The target was a YueH-like protein from Bacillaceae, possibly a single domain of it. Its site was mostly helical, with a hydrophobic patch among polar and charged side chains and a pair of loop glutamates at one edge. The binder was an antibody Fv, numbered here sequentially along each chain.

Target sequence: MKIRKNFLEGLEQKVYIYENKKEEFFLIAVPAIEWSYSFLYQDEEIQSKLLHSLMERVPLETAETLSSRIVQWTTEM

Starting design: VH: QVQLQQSGAELVKPGASVKLSCKASGYTDDPFFFYWVKQRPGQGLEWIGEIWEFDGKTNFNEKFKSKATLTVDKSSSTAYMQLSSLTSEDSAVYYCTRGFYSLYWGQGTLVTVSA VL: DIQMTQSPASLSVSVGETVTITCRASENINDFLAWYQQKQGKSPQLLVYAASKLEDGVPSRFSGSGSGTQYSLKINSLQSEDFGSYYCQHAGLGPYTFGGGTKLEIK

Here is the predicted structure of the unmutated complex.
């Protein structure tokens, strides 16, 4: 499991990333905004799906930034 | 807060190529997708394709897949679009945008293809 | 690819009137739809995202609605600054196609 740091309005937000390579999925959790999301390696349009889920918790610009970071971080793994 | 500055107007001949640029400024530390949009005179908007700033991965509208080549320079937050084998149908204003819902738009670059 | 059918193509109306512009998607887009305004000679600007959420700074006389394949932009009590072109765009599965546009002209 990897822990990444996001800064929202100057406050540190921990982003927990669990990867299961055998079952080929990610689980993402951001406790500070009470949000989590899981997706498979083969799922299409992941940034769009993350963005639309995050928009229920945070403003649009924040949701776009965090969804992009999650896609970046999961790609690096 | 984010600003997108596009390169200047181009006057080119049929059969040539042109490379357009879009430089992002403001806070640009996070990787974003750049989108490109075409608008012919008096016509609507057409989505051309996207490039992810982090890894340069592209996706295209099939209509433009053989026409446009997208690249990005991550160190300068600058996206590029090359248009090849120009015809009069390529005469348009080309916009770059940043953000999934196109929150930021460049000013557009006019390309005129004239014999 | 998802096709977007926007209507009407043009509208001639007076200040103070209420207008409705519609977009139909060829398949369900799950409220993933944006509306843009483009004034002549300017870049487009985001008005509405996720079908019904108003971007910051957009006047409350604008509203988006709809679900599934049918979506609308409503402008109550038109102001002189509202004339221009309007476009929908889906944000579902790429490519992210636009509607054909609606030109809103003063009568």
């Amino acid at each position: 499991m990897k822990i990444r740091k996001n800064f929202l309005e100057g406050l540190e937000q921990k982003v927990y990333i669990y990867e299961n390579k055998k079952e080929e999925f990610f689980l993402i959790a951001v406790p500070a905004i009470e949000w989590s999301y899981s997706f498979l390696y083969q799922d299409e349009e992941i940034q769009s799906k993350l963005l639309h889920s995050l928009m229920e918790r945070v403003p649009l610009e924040t949701a776009e930034t965090l969804s992009s970071r999650i896609v970046q971080w999961t790609t690096e793994m | 807060q984010v600003q997108l500055q596009q390169s200047g107007a181009e006057l080119v001949k049929p059969g040539a190529s042109v490379k357009l640029s879009c430089k992002a400024s403001g806070y640009t530390d996070d990787p974003f997708f750049f989108y490109w949009v075409k608008q012919r005179p008096g016509q609507g908007l057409e989505w051309i394709g996207e490039i992810w700033e982090f890894d340069g991965k592209t996706n295209f509208n099939e209509k433009f897949k053989s026409k446009a080549t997208l690249t990005v320079d991550k160190s300068s937050s600058t996206a590029y679009m090359q248009l090849s084998s120009l015809t009069s149908e390529d005469s348009a204003v080309y916009y770059c945008t940043r953000g999934f819902y196109s929150l930021y738009w460049g000013q557009g670059t006019l390309v005129t293809v004239s014999a | 690819d998802i096709q977007m059918t926007q209507s009407p193509a043009s509208l001639s109306v007076s200040v103070g009137e209420t207008v409705t512009i519609t977009c139909r998607a060829s398949e369900n887009i799950n409220d993933f739809l944006a509306w843009y305004q483009q004034k002549q000679g300017k870049s487009p600007q985001l008005l509405v995202y996720a079908a019904s959420k108003l971007e910051d700074g957009v006047p409350s006389r604008f509203s988006g609605s709809g679900s599934g394949t049918q979506y609308s932009l409503k402008i109550n009590s038109l102001q002189s600054e509202d004339f221009g072109s309007y476009y929908c765009q889906h944000a579902g599965l790429g490519p992210y196609t636009f509607g054909g546009g609606t030109k809103l002209e003063i009568k």

Every structure and outcome below was a model's prediction, and none was checked by experiment. Each round edited the incumbent, meaning the best design so far, and was compared with it.

## Round 1

Heavy Phe100Trp/Tyr101Arg was predicted to be strongly damaging. In the incumbent's CDR-H3, Phe100 lay against target Ser48 and Leu51, while Tyr101 covered target Leu51, Met55 and Leu60 and hydrogen-bonded to His52. Both backbones bonded to target Glu64. The variant had no reliable pose, but extra bulk and a charge plausibly suited this greasy patch poorly.

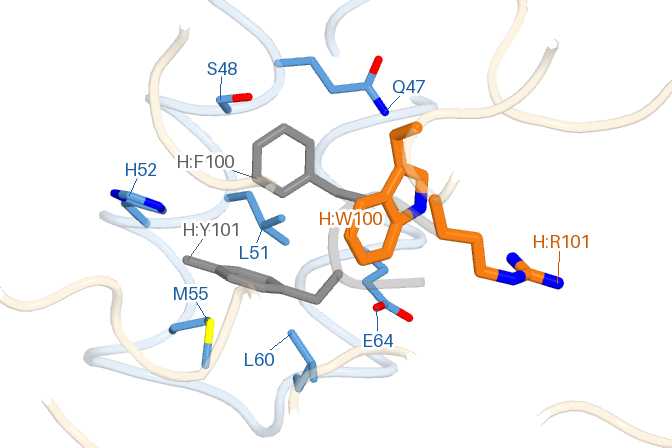
Heavy Phe100Trp/Tyr101Arg near target Leu51, His52 and Met55, with old side chains gray, new ones orange and target residues blue. Here and below, any dashes link polar atoms that lie close in one sampled model; only those that persist from model to model count as bonds in the text.

## Round 2

The predicted effect of heavy Asp30Glu/Phe32Gln/Tyr101Glu with light Phe32Tyr was negative. In CDR-H1, Asp30 had formed a salt bridge with target Arg69 and Phe32 had rested on target Thr65; light Phe32 had met target His52. The variant could not be placed confidently. Glu101 was one suspect, since it would put an acid near hydrophobic residues and target Glu64.

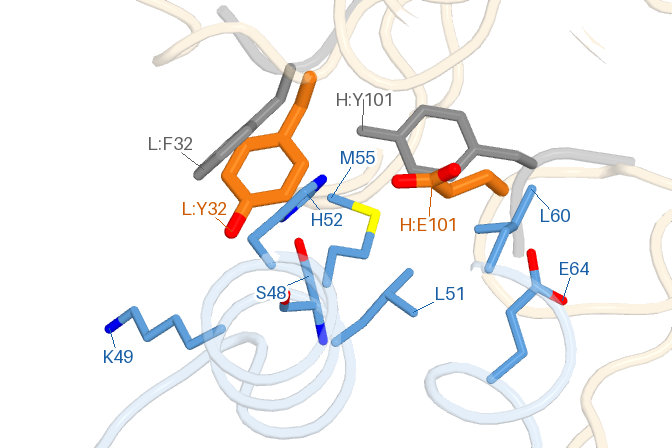
Heavy Tyr101Glu and light Phe32Tyr, overlaid on the earlier pose near target Leu51, His52 and Glu64.

## Round 3

Heavy Phe100Gln/Tyr101Glu had a strongly negative predicted effect. Both rings over target Leu51 gave way to flexible polar side chains, and no dependable pose emerged. Losing that nonpolar cover was a likely cause.

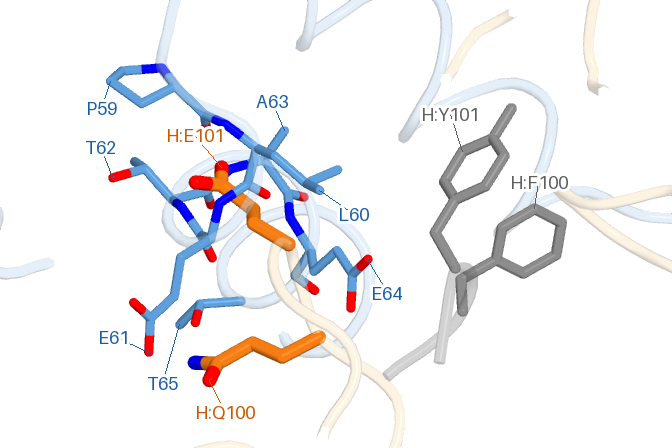
Heavy Phe100Gln/Tyr101Glu, overlaid on the earlier pose near target Leu60, Glu61 and Glu64.

## Round 4

Heavy Asp30Glu/Tyr101Asn was predicted to be severely damaging, and its pose was uncertain. Glu30 retained the charge that had paired with target Arg69, whereas a short, polar Asn101 could hardly span target Leu51, Met55 and Leu60. That pointed toward position 101, without isolating it.

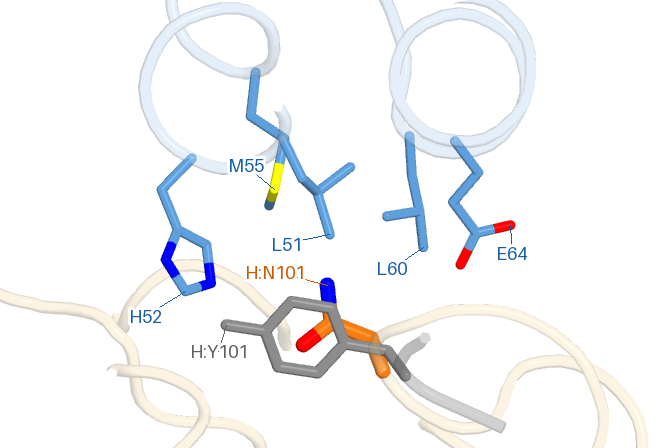
Heavy Tyr101Asn beside target Leu51, His52, Met55 and Leu60.

## Round 5

For heavy Gly99Tyr/Phe100His, the predicted effect was negative. Gly99 had only grazed target Glu64, and Phe100 had supplied a nonpolar face to target Leu51. With no trustworthy pose, crowding at 99 and added polarity at 100 both remained possible explanations.

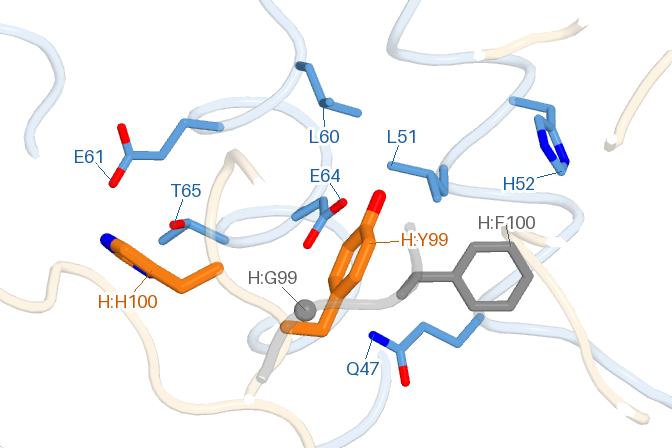
Heavy Gly99Tyr/Phe100His, overlaid on the earlier pose near target Leu51, Glu61 and Glu64.

## Round 6

Heavy Tyr27Lys with light Leu93Glu was predicted to be advantageous, and both edits were carried forward. Heavy position 27 made no consistent target contact before or after. In CDR-L3, Leu93 had leaned on target Glu45, and Glu93 now placed a like charge near it, which did not explain the gain. Indirect changes may have helped: heavy Phe32 reached target Glu64, and light Lys53 reached target Met55.

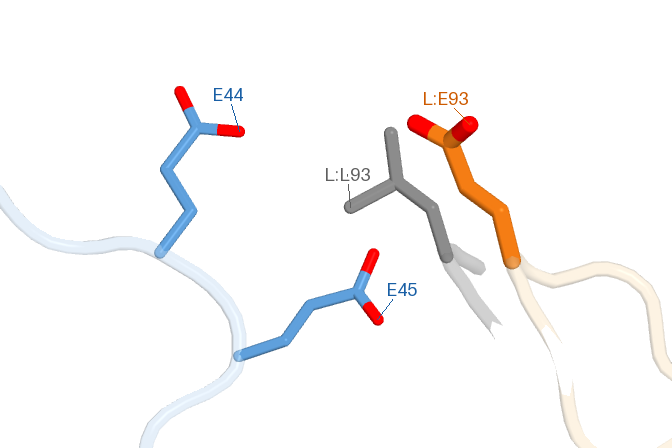
Light Leu93Glu beside target Glu44 and Glu45.

## Round 7

Light Glu93Leu/Tyr96Trp was predicted to be damaging. It removed the like charge near target Glu45 and enlarged a CDR-L3 residue that had no regular target contact, yet left the pose unresolved. The contacts offered no explanation.

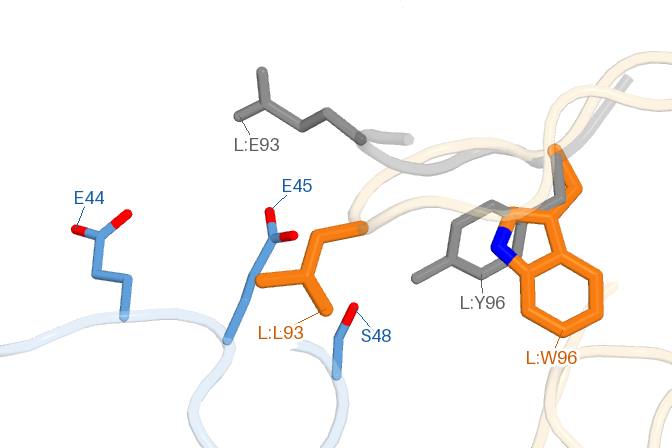
Light Glu93Leu/Tyr96Trp, overlaid on the earlier pose near target Glu44, Glu45 and Ser48.

## Round 8

Heavy Asp30Thr/Phe33Gln had a positive predicted effect and joined the incumbent. Thr30 stayed against target Thr65 and Arg69, hydrogen-bonding to the arginine, while neighboring heavy Asp29 took over the salt bridge. Gln33 replaced a ring's contact with target Gln47 by a hydrogen bond, a natural match between amides. Together these apparently outweighed the loss of heavy Tyr104's packing against target Glu61.

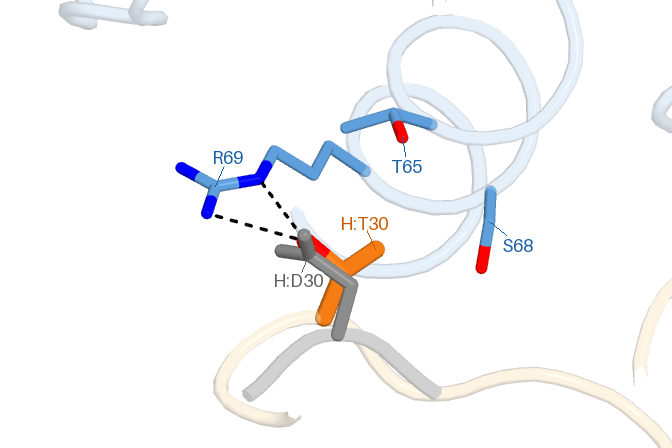
Heavy Asp30Thr beside target Thr65, Ser68 and Arg69.

## Round 9

With heavy Phe100Trp and light Tyr49Trp, the predicted effect was negative. Trp100 preserved the contacts with target Ser48, Leu51 and Glu64 but lost the one Phe100 had by then made with His52. Light Trp49, in the framework, still covered target Met55 and Leu60 and added Pro59. Larger rings seemed to offer no better fit.

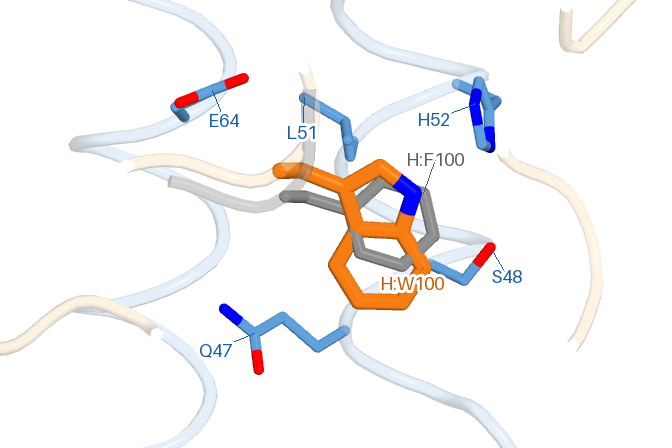
Heavy Phe100Trp among target Ser48, Leu51, His52 and Glu64.

## Round 10

Heavy Thr30Ile/Phe32Pro was predicted to be damaging. Ile30 lacked the hydroxyl of threonine and came away from target Thr65 and Arg69. Pro32 touched only target Ser68, where phenylalanine had also reached Glu64 and Thr65. Heavy Pro31 lost its hold on target Ser68 and Gln72 too, suggesting that consecutive prolines had reshaped CDR-H1.

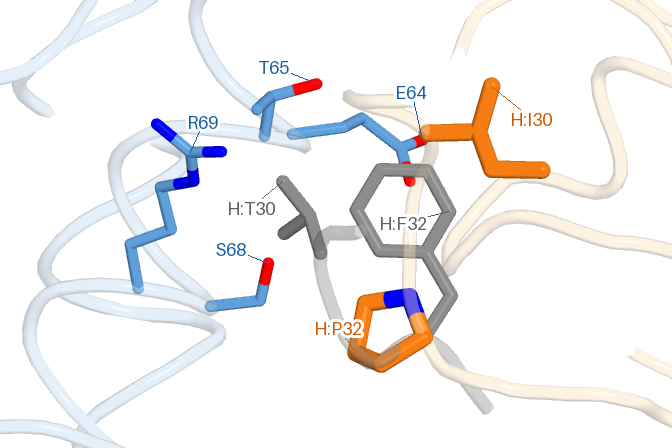
Heavy Thr30Ile/Phe32Pro near target Glu64, Thr65, Ser68 and Arg69.

## Round 11

The predicted effect of heavy Pro31Asp/Phe32His with light Phe32Tyr/Glu55Leu was positive, and all were kept. Asp31 added a hydrogen bond to target Gln72. His32 stayed against target Thr65 and hydrogen-bonded to Ser68, which Pro31's backbone had previously engaged. Light Tyr32 still met target His52, and light Leu55, like the glutamate before it, only brushed target Leu60.

Nearby, heavy Trp52 settled against target Gln47 and Ser68, and light Glu93 against target Glu45, although heavy Thr30's bond to target Arg69 and light Ala50's contact with target Met55 disappeared. Polar CDR-H1 side chains plausibly suited this polar helix face, but no edit could take individual credit.

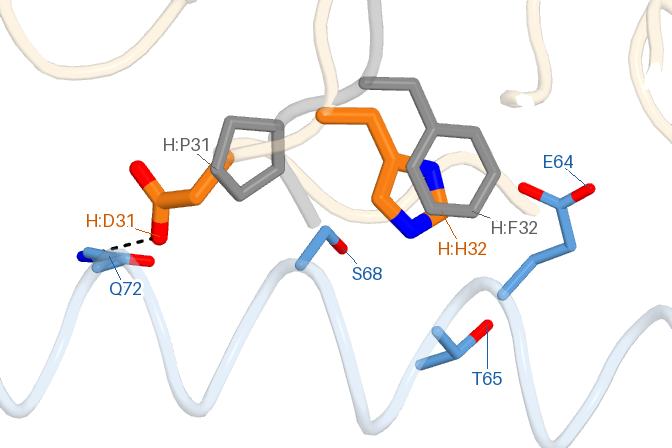
Heavy Pro31Asp/Phe32His beside target Thr65, Ser68 and Gln72.

## Round 12

Heavy Asp31Asn/Gly99Leu/Phe100Tyr with light Tyr32Trp was predicted to be damaging. Asn31 retained the bond to target Gln72, Leu99 pressed against target Glu64, and Tyr100 added target Gln47. Light Trp32 spread onto target Ser48 and Lys49 and bonded to His52. However, light Gly94 and Tyr96 lost the hydrogen bonds to target Glu45 that they made in the incumbent, so the added bulk may have displaced CDR-L3.

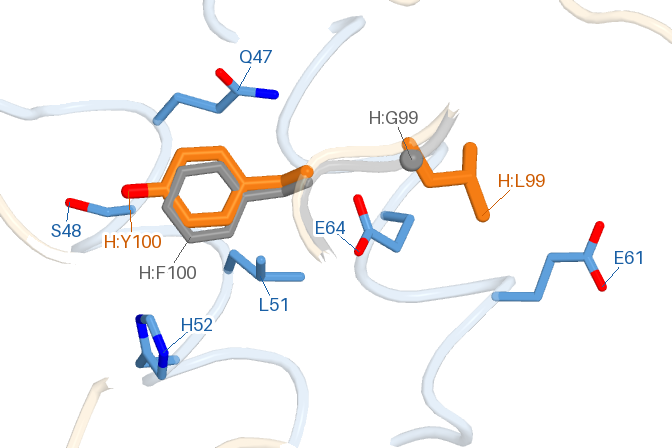
Heavy Gly99Leu/Phe100Tyr near target Gln47, Leu51 and Glu64.

## Round 13

A strongly negative effect was predicted for heavy His32Asn/Phe54Ile/Phe100Tyr/Tyr101Val. Asn32 still bonded to target Ser68, Ile54 in CDR-H2 still met target Gln72 and Thr75, and Tyr100 stayed on target Ser48 and Leu51. Val101 kept the backbone bond to target Glu64 and touched Leu60, but gave up Leu51 and His52. This suggested that hydrophobicity could not substitute for tyrosine's reach and hydroxyl, though contacts from heavy Trp52 and light Gly94 were lost as well.

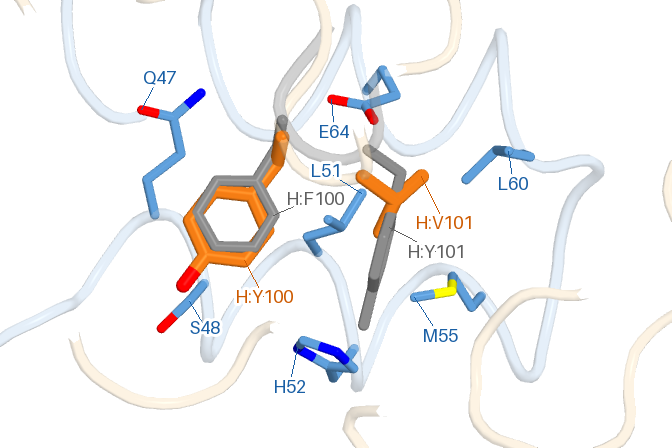
Heavy Phe100Tyr/Tyr101Val near target Leu51, His52, Leu60 and Glu64.

## Round 14

Heavy Asp29Phe with light Asp31Asn was predicted to be tolerated, with no real gain, and the incumbent stayed. Phe29 abandoned the salt bridge to target Arg69 and only skimmed Glu61 and Thr65. Light position 31, in CDR-L1, had no lasting target contact either way. Light Gly94's bond to target Glu45 also vanished, so neither it nor the salt bridge appeared essential.

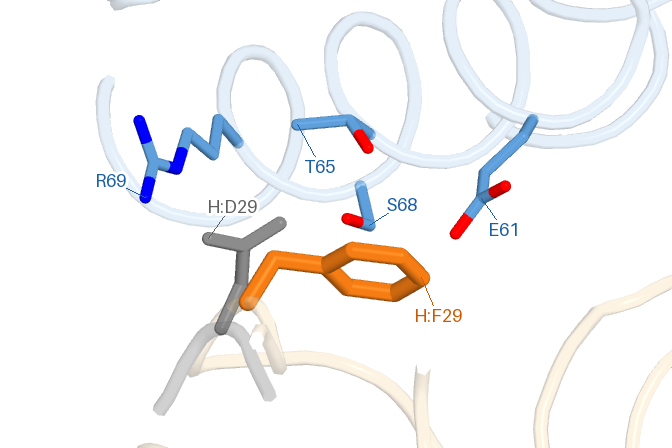
Heavy Asp29Phe near target Glu61, Thr65 and Arg69.

## Round 15

The predicted effect of light Asp31Asn/Pro95Ser was neutral, and neither edit was kept. Neither position engaged the target directly, but CDR-L3 rearranged. Light Glu93 left target Glu44 and bonded to the backbone of target Gln47 and Ser48, while light Gly94 and Tyr96 released target Glu45. The exchange seemed roughly even.

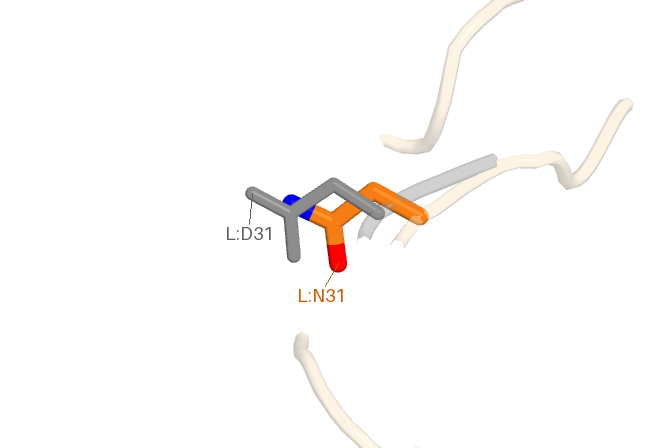
Light Asp31Asn, with no target residue close enough to be drawn.

## Round 16

Heavy His32Arg/Gln33Trp with light Pro95Ser/Tyr96Trp was predicted to be tolerated, without displacing the incumbent. Arg32 bonded to target Ser68 and Gln72 but brought a like charge near Arg69. Trp33 preserved the hydrogen bond to target Gln47. Light Trp96 lost tyrosine's bond to target Glu45, while light Glu93 found the backbone of target Gln47. Gains and losses apparently balanced.

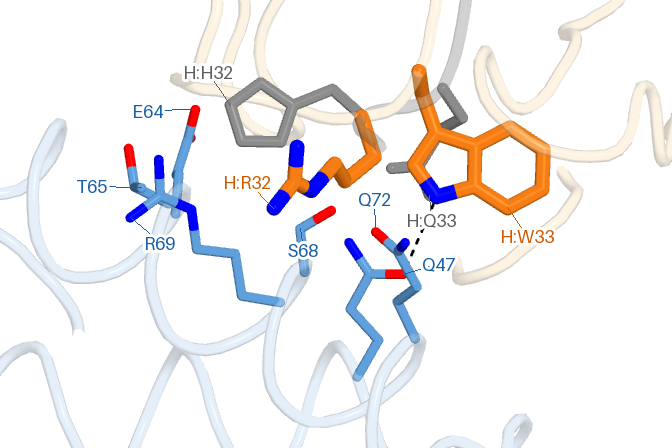
Heavy His32Arg/Gln33Trp near target Gln47, Ser68, Arg69 and Gln72.

## Round 17

Heavy Phe54Leu/Phe100Leu/Tyr104Leu with light Tyr32Lys had a negative predicted effect. Leu54 kept target Gln72 but lost Thr75, and Leu100 retained phenylalanine's partners. Leu104 gave up the packing and hydrogen bond that tyrosine had made with target Glu61. Light Lys32 stayed on target His52 and added a bond to Ser48, which apparently could not offset the loss of aromatic surface and of the Glu61 bond.

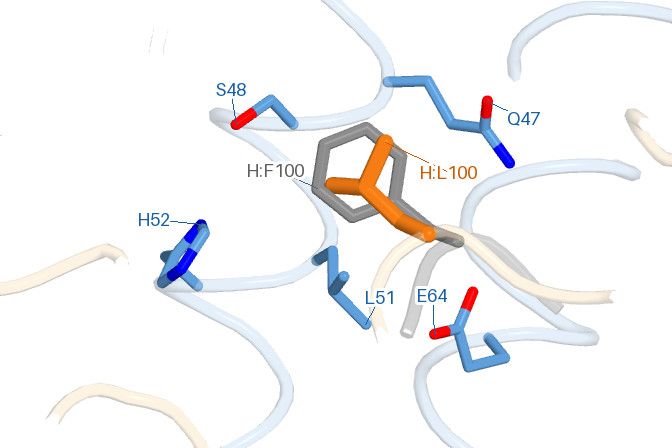
Heavy Phe100Leu beside target Ser48, Leu51 and Glu64.

## Round 18

Heavy Trp52Asn with light Asp31Asn was predicted to be severely damaging. Trp52, in CDR-H2, had bridged target Gln47, Ser68 and Val71, whereas the small asparagine scarcely reached Gln47. Heavy Gln33 also lost its bond to target Gln47, and light Gly94 its bond to target Glu45. Light Asp31Asn had appeared in the neutral rounds 14 and 15 and again stayed clear of the target, making the missing indole the likely cause.

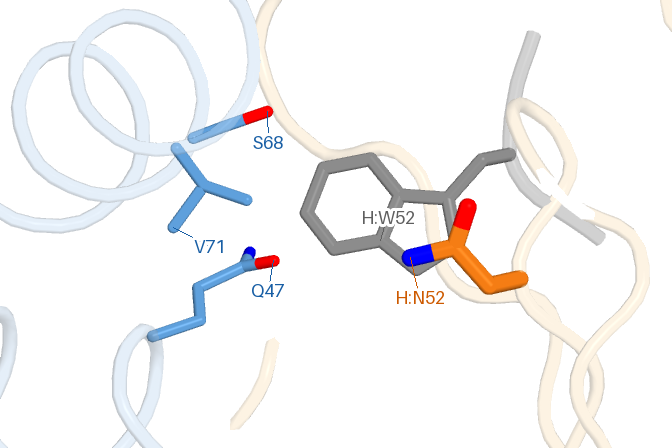
Heavy Trp52Asn near target Gln47, Ser68 and Val71.

## The overall best design

The round 11 design finished best, carrying heavy Tyr27Lys/Asp30Thr/Pro31Asp/Phe32His/Phe33Gln and light Phe32Tyr/Glu55Leu/Leu93Glu. It was predicted to be far better than the start, with moderate confidence in the modelled interface.

Final design: VH: QVQLQQSGAELVKPGASVKLSCKASGKTDTDHQFYWVKQRPGQGLEWIGEIWEFDGKTNFNEKFKSKATLTVDKSSSTAYMQLSSLTSEDSAVYYCTRGFYSLYWGQGTLVTVSA VL: DIQMTQSPASLSVSVGETVTITCRASENINDYLAWYQQKQGKSPQLLVYAASKLLDGVPSRFSGSGSGTQYSLKINSLQSEDFGSYYCQHAGEGPYTFGGGTKLEIK

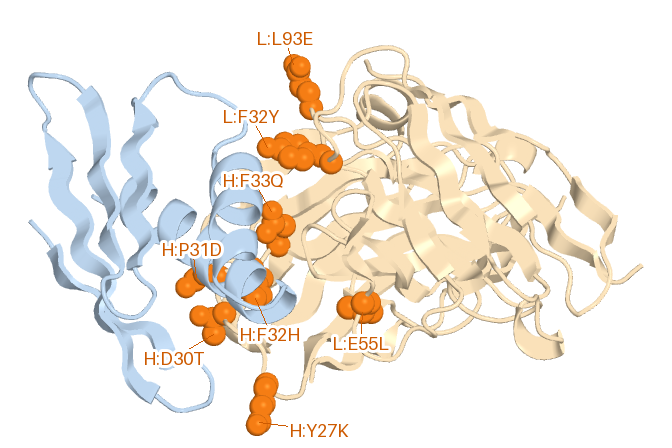
The final complex, with the target pale blue, the binder pale orange and side chains that differ from the start as orange spheres.

## What the predictions favored

The predictions favored an aromatic core: heavy Phe100 and Tyr101 over target Leu51 and His52, with their backbones bonded to target Glu64, and heavy Trp52 across target Gln47, Ser68 and Val71. Every variant that changed these residues, or enlarged heavy Gly99, fared worse, although always with other edits present. Around that core, the best design used heavy Phe54 on target Gln72 and Thr75, heavy Tyr104 on target Glu61, light Tyr32 on target His52 and light Tyr49 on target Met55 and Leu60.

In CDR-H1, the predictions favored hydrogen-bonding side chains at heavy 31, 32 and 33, facing target Gln72, Ser68 and Gln47 respectively, with some freedom in size at 32 and 33. The salt bridge to target Arg69 looked dispensable, and CDR-L3 tolerated more than one arrangement near target Glu45. The changes to avoid were charged or small replacements for heavy Tyr101, shrinking heavy Trp52, extra bulk at heavy 99 and 100, and probably consecutive prolines in CDR-H1.